# Side-chain choices in a minibinder against a *Collinsella stercoris* nucleotidyltransferase domain protein

Target sequence, possibly a single domain of the protein: MVAVEDIYEQMRAIAKEEGAERLVLFGSRARGTNFPKSDFDIAVGGCPSFNRLADRFENELWTLLDVDVVNLDAGISPELRAEIERDGKVLYEKVR

Starting binder, 85 residues: QSIIEIIELAIEKTDDPDVKKFLEVYLKLVEESPEFRKRPPNKKVMEETFDEFVKETGYSGIDKEELMEMALEAIQKIAKELASQ

Predicted starting complex, target first:
Amino acid sequence: MVAVEDIYEQMRAIAKEEGAERLVLFGSRARGTNFPKSDFDIAVGGCPSFNRLADRFENELWTLLDVDVVNLDAGISPELRAEIERDGKVLYEKVR
Amino acid sequence: QSIIEIIELAIEKTDDPDVKKFLEVYLKLVEESPEFRKRPPNKKVMEETFDEFVKETGYSGIDKEELMEMALEAIQKIAKELASQ
């Protein structure tokens, strides 16, 4: 069984390299209602190149699970923004 | 650290013969193609390896996703052990 925390560490490393300010886990995994094979739902804030980070999450993580990435700095629906604010768990936040 | 070293150790430490053969196919693909070797063991790489594994073995036994999970877990365990040294 692949350890979820190892995948989060890979995400953190990529976020740091790409200069993102924050990663926030949301969706079923953040609520604790997920199945073991549920997707990862990740919100990204303050990333200079969101598309590059998203491509790296799709292609560089050592997982068979799907990763869905949204850009907090883009026009996300008010409903989605409220969900992220309500349920979100910070995985990574840039220091200084 | 090379992915080749990681795969070789994973093969050595894996007892399940289907997982072992799957990893041997993965090693072959990595050794044959510099482009394949550069790609991390993500979902697409594991699926491409599975397709080749089926071609080589005629495999119809266990679930595709389960086999890929077991192989990836073996690789991750070795990579983590080597990183801790």

The site on this nucleotidyltransferase domain protein has two parts. Near the target's N-terminus lie M1 and V2, followed by D6 and Q10 in a helix. Further along, helical E58 and N59 lead into a loop containing E60, L61, W62, T63, L64 and D66, which places hydrophobic side chains among acidic ones. The binder faces this surface with a loop (positions 40 to 42), helix 4 (including 43 to 46) and helix 5 (including 68 to 80).

Every structure and binding outcome here is computed, and none is measured. Each mutant makes one replacement in the running best, which at first is the starting binder.

## 1. Q76F

Q76F is expected to improve binding greatly. On binder helix 5, glutamine touches target V2 and hydrogen-bonds to the backbone of target W62. Phenylalanine gives up that bond but lies against target V2, D6 and W62, while binder L72 also reaches W62. The broader packing probably outweighs the lost bond. Q76F is carried forward.

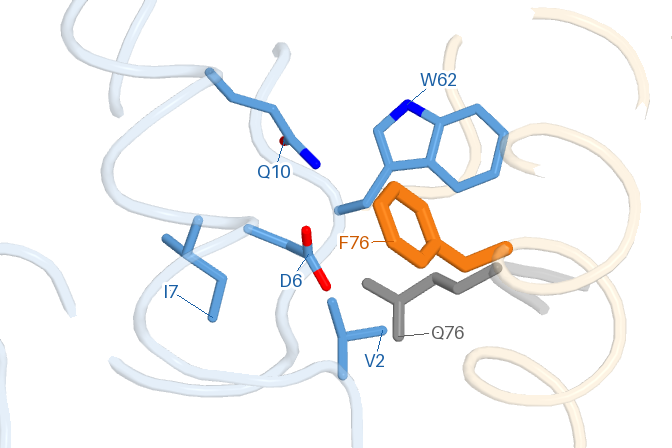
Q76F, with the old side chain in gray, the new one in orange, and target V2, D6, I7, Q10 and W62 in blue. Dashes in these pictures mark polar contacts in a single prediction; the text follows the consensus of the predictions, so the two can differ.

## 2. N42S

The predicted binding call for N42S is a gain. Just before binder helix 4, asparagine touches target N59 and hydrogen-bonds to its backbone. Serine keeps only the packing, but binder K43 gains a backbone hydrogen bond with target T63, and binder K44 adds contacts with target E58 and N59. The smaller residue may let its neighbors settle closer. N42S is carried forward.

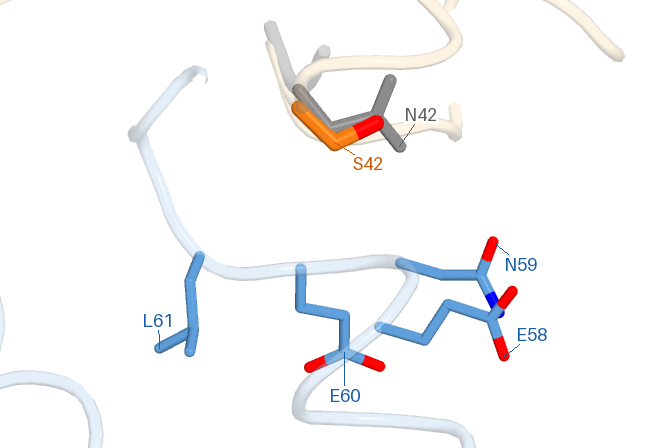
N42S beside target E58, N59, E60 and L61.

## 3. F76K

The F76K mutant is modelled as a much weaker binder than the running best. Lysine retains contact with target W62 but loses V2 and D6, and binder L72 parts from target V2 and W62. A flexible, charged chain seems a poor substitute for the ring.

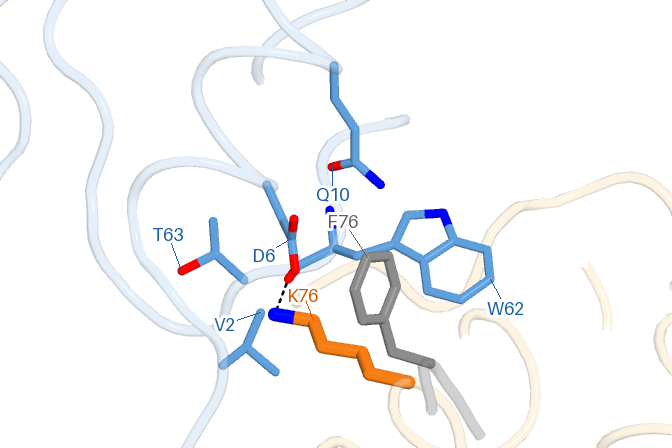
F76K with target V2, D6, Q10, W62 and T63.

## 4. S42P

With S42P, the binder is predicted to grip the target about the same. Proline loses serine's contact with target N59, and binder K43 loses its bonds to target T63 and D66. Meanwhile binder P40 meets target L61 and W62, and binder E69 hydrogen-bonds to the backbone of target L64. These changes may cancel out. The running best keeps serine.

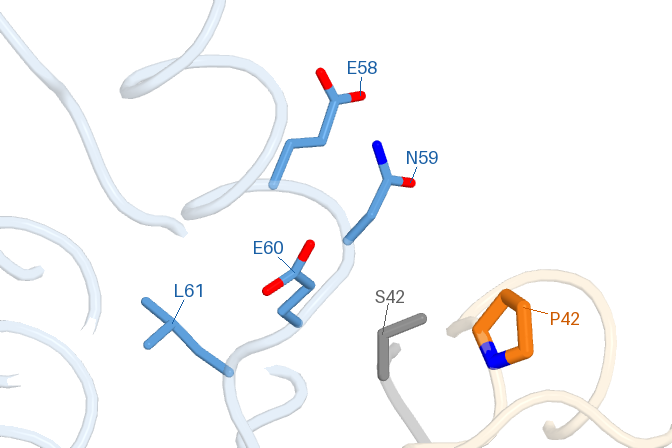
S42P near target E58 through L61.

## 5. A79I

A79I is expected to weaken binding sharply. Both residues touch target W62 from helix 5, so the added bulk finds no new partner. Binder K43 trades its hydrogen bond to target T63 for one to L64, and binder E73 stops packing against target M1. Isoleucine may crowd W62 and shift the interface.

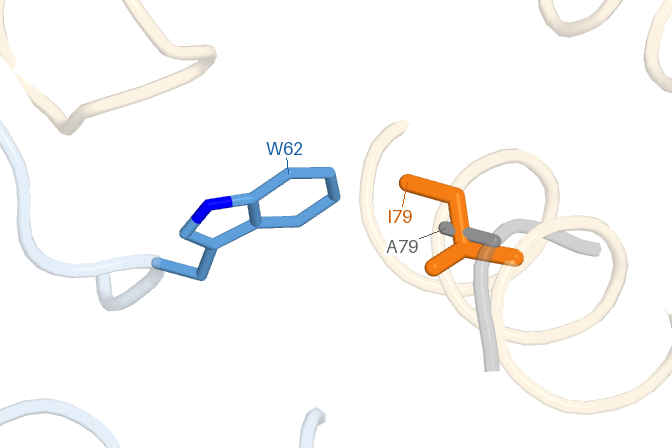
A79I next to target W62.

## 6. E69V

The computed call for E69V is a large loss. Glutamate on helix 5 spans target M1 and L64, whereas valine reaches only L64. The shorter, branched side chain apparently cannot bridge the two parts of the site, and it is also less suited to a helix.

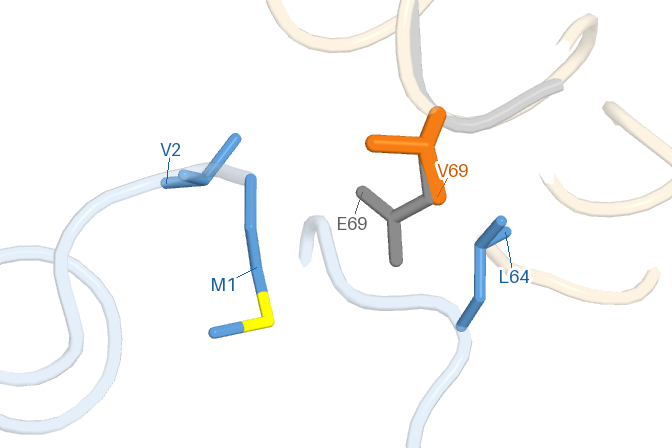
E69V with target M1, V2 and L64.

## 7. P41W

The P41W mutant is predicted to be a far weaker binder than the running best. Proline rests against target W62. Tryptophan adds target L64, but binder P40, K43 and K44 lose contacts with target E60, T63 and E58, respectively. Proline's rigidity may hold the loop in a shape that serves its neighbors.

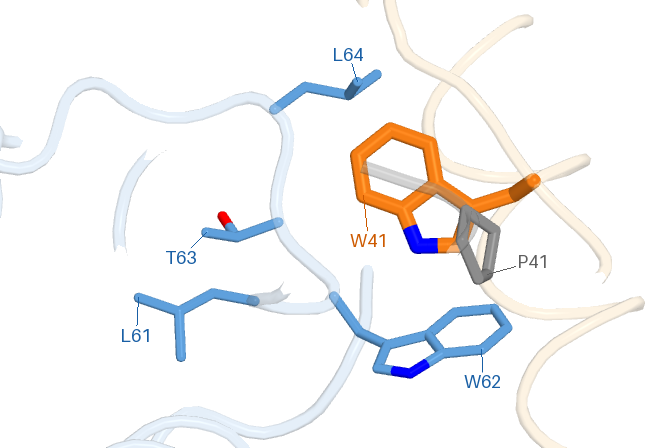
P41W alongside target L61, W62, T63 and L64.

## 8. S42T

With S42T, the modelled grip on the target is much worse. Threonine keeps serine's contact with target N59 and adds E60, but binder K44 loses its salt bridge to target E58 and its hydrogen bond to N59. The extra methyl group, branching close to the backbone, may displace the start of helix 4.

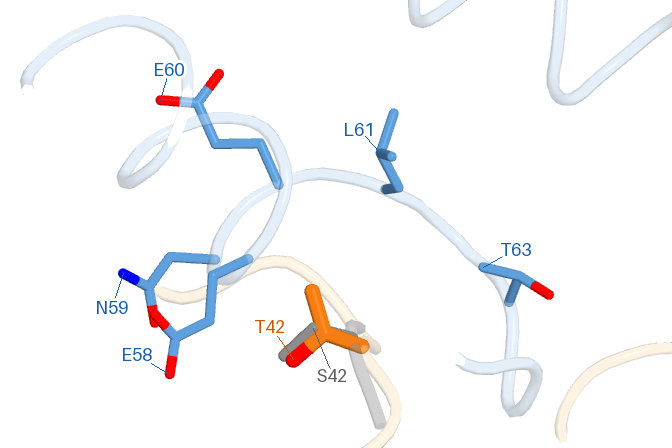
S42T among target E58, N59, E60, L61 and T63.

## 9. F76Q

F76Q is expected to weaken binding greatly. Restoring glutamine recovers the hydrogen bond to the backbone of target W62 but forfeits contact with target D6, and binder L72 separates from target V2 and W62. As in the first mutant, the ring's packing appears to be worth more than this bond.

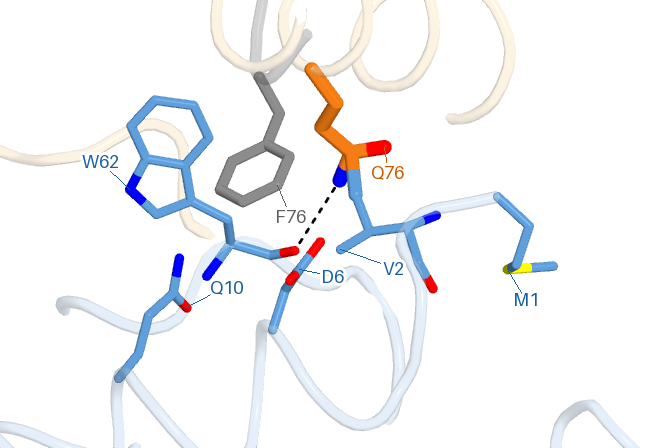
F76Q with target M1, V2, D6, Q10 and W62.

## 10. K43M

The predicted call for K43M is a heavy loss. Lysine on helix 4 forms a salt bridge with target D66, lies against L64 and shares a backbone hydrogen bond with T63. Uncharged methionine cannot form the bridge, which is a plausible cause. However, the mutant cannot be placed reliably on the target, so its contacts are unknown.

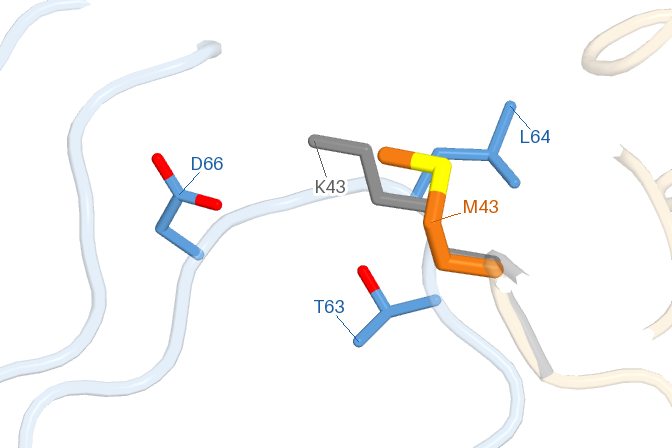
K43M near target T63, L64 and D66.

## 11. S42M

The S42M mutant is computed to bind far more weakly than the running best. Methionine touches target N59 as serine does. Binder P40 gains target W62, and binder K44 stops packing against target E58. Both shifts also occur with the neutral S42P, so the contacts do not explain this loss.

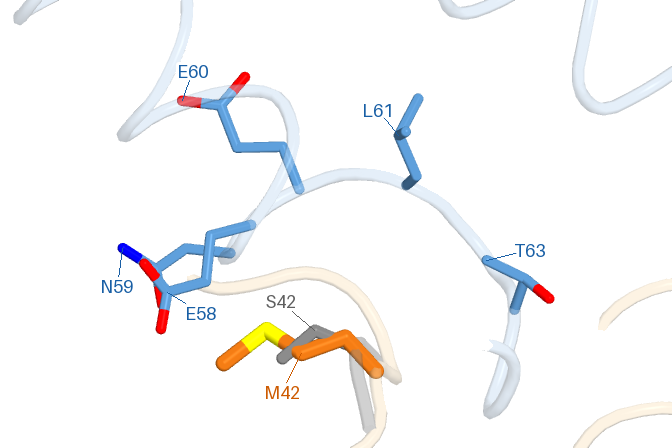
S42M beside target E58 through L61 and T63.

## 12. A79V

With A79V, the binder is expected to grip the target worse. Valine preserves alanine's contact with target W62, but binder K43 loses its backbone bond to target T63. The penalty is milder than for the larger isoleucine, which suggests limited room here.

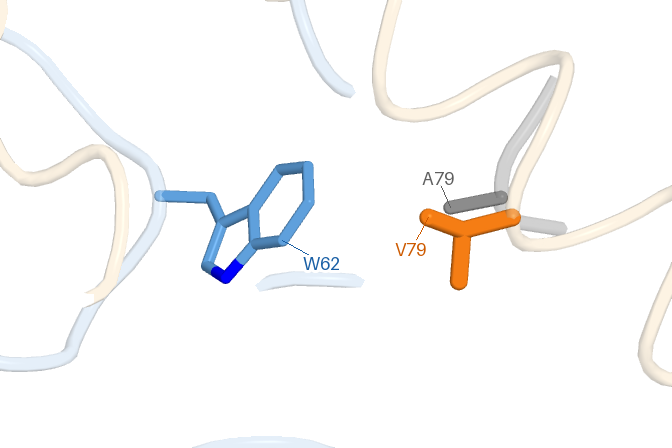
A79V facing target W62.

## 13. E73F

E73F is expected to weaken binding. Glutamate on helix 5 both touches target M1 and hydrogen-bonds to its backbone. Phenylalanine keeps only the packing, and binder L72 loses target V2. Unlike at position 76, the ring gains no new partners, which may leave the lost bond uncompensated.

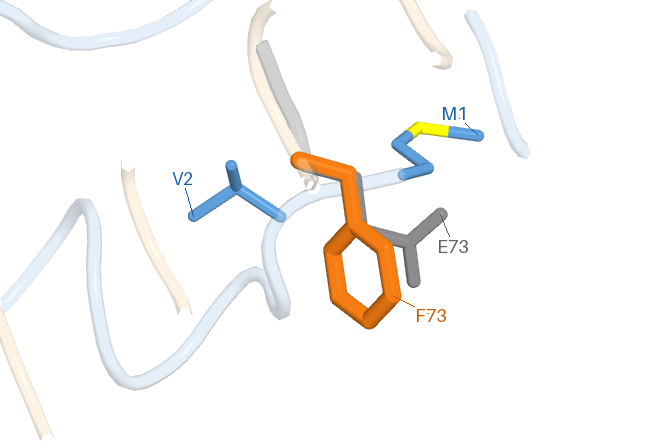
E73F with target M1 and V2.

## 14. P41V

The modelled call for P41V is a large loss. Valine still meets target W62, but binder K43 switches its hydrogen bond from target T63 to L64, and binder L72 loses target V2. Two very different replacements both disturb other contacts, supporting a structural role for proline.

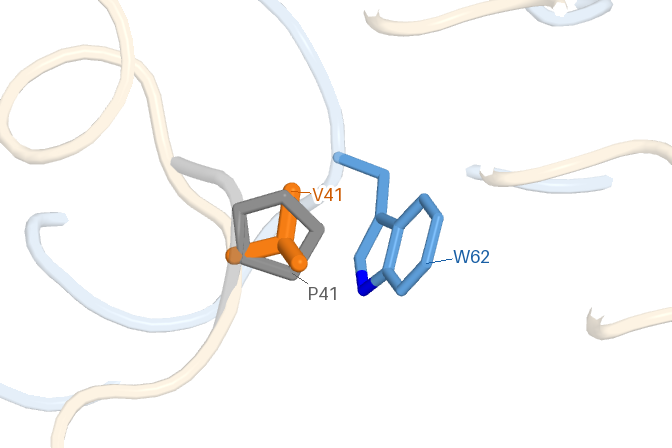
P41V beside target W62.

## 15. I75L

The I75L mutant is predicted to be a stronger binder than the running best. Isoleucine on helix 5 rests against target W62, whereas leucine only grazes it, and binder L72 loses target V2. These contacts do not account for the gain, though leucine's greater preference for helices may contribute. I75L is carried forward.

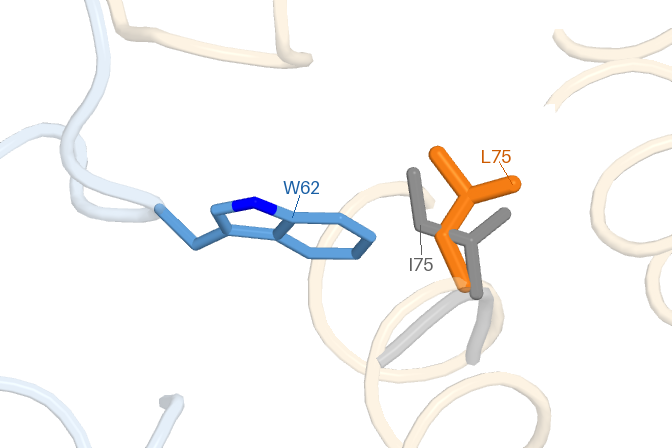
I75L near target W62.

## 16. F76I

With F76I, the predicted grip on the target is much worse. Isoleucine retains target V2 and W62 but misses D6. Binder K80 adds packing with target D6, while binder E73 loses its hydrogen bond to target M1. Hydrophobicity alone seems insufficient without the ring's reach and flat shape.

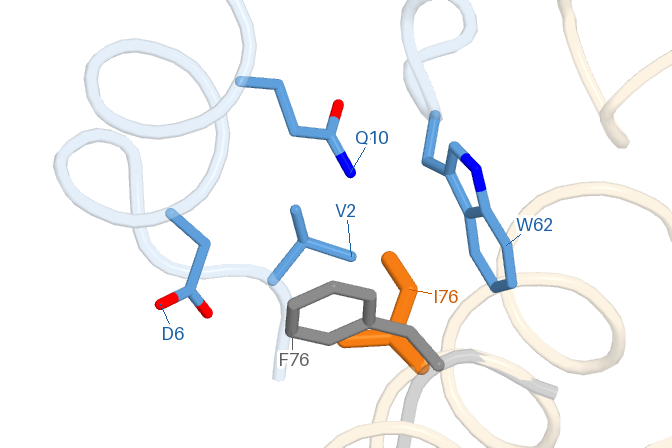
F76I with target V2, D6, Q10 and W62.

## What the target wants

The best design overall combines N42S, I75L and Q76F. It is predicted to bind far better than the start, with a confidently modelled interface.

Final sequence: QSIIEIIELAIEKTDDPDVKKFLEVYLKLVEESPEFRKRPPSKKVMEETFDEFVKETGYSGIDKEELMEMALEALFKIAKELASQ

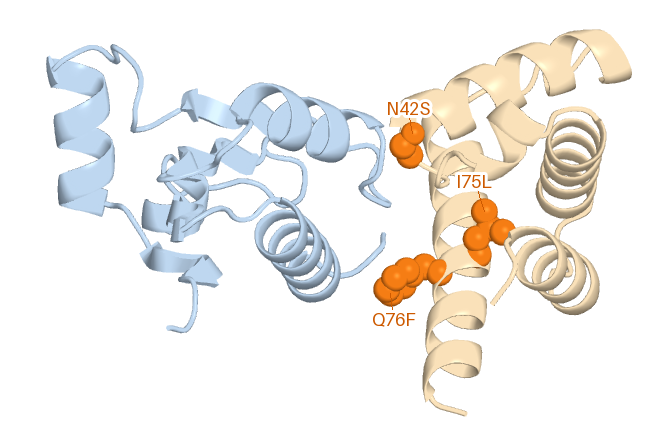
The final complex, with the target in pale blue, the binder in pale orange, and the side chains changed by N42S, I75L and Q76F as orange spheres.

The predictions favor a binder that surrounds target W62 and L64 with well-fitted packing. Binder P41, L72, F76 and A79 gather around W62, while binder K43, M46, M68, E69 and L72 cover L64. Among the residues tried, the preferences are an aromatic ring at 76, a small alanine at 79, leucine at 75, proline at 41, and serine or proline at 42.

Around this core, the models favor long, charged side chains. Binder K43, K44 and K80 pair with target D66, E58 and D6, respectively, although only K43 is tested by replacement. Binder E69 and E73 reach target M1.

The predictions argue against a polar or branched aliphatic residue at 76, extra bulk at 79, threonine or methionine at 42, and the loss of proline at 41. They also disfavor the hydrophobic replacements tried at 43, 69 and 73, which suggests that added hydrophobic surface helps only where its shape fits.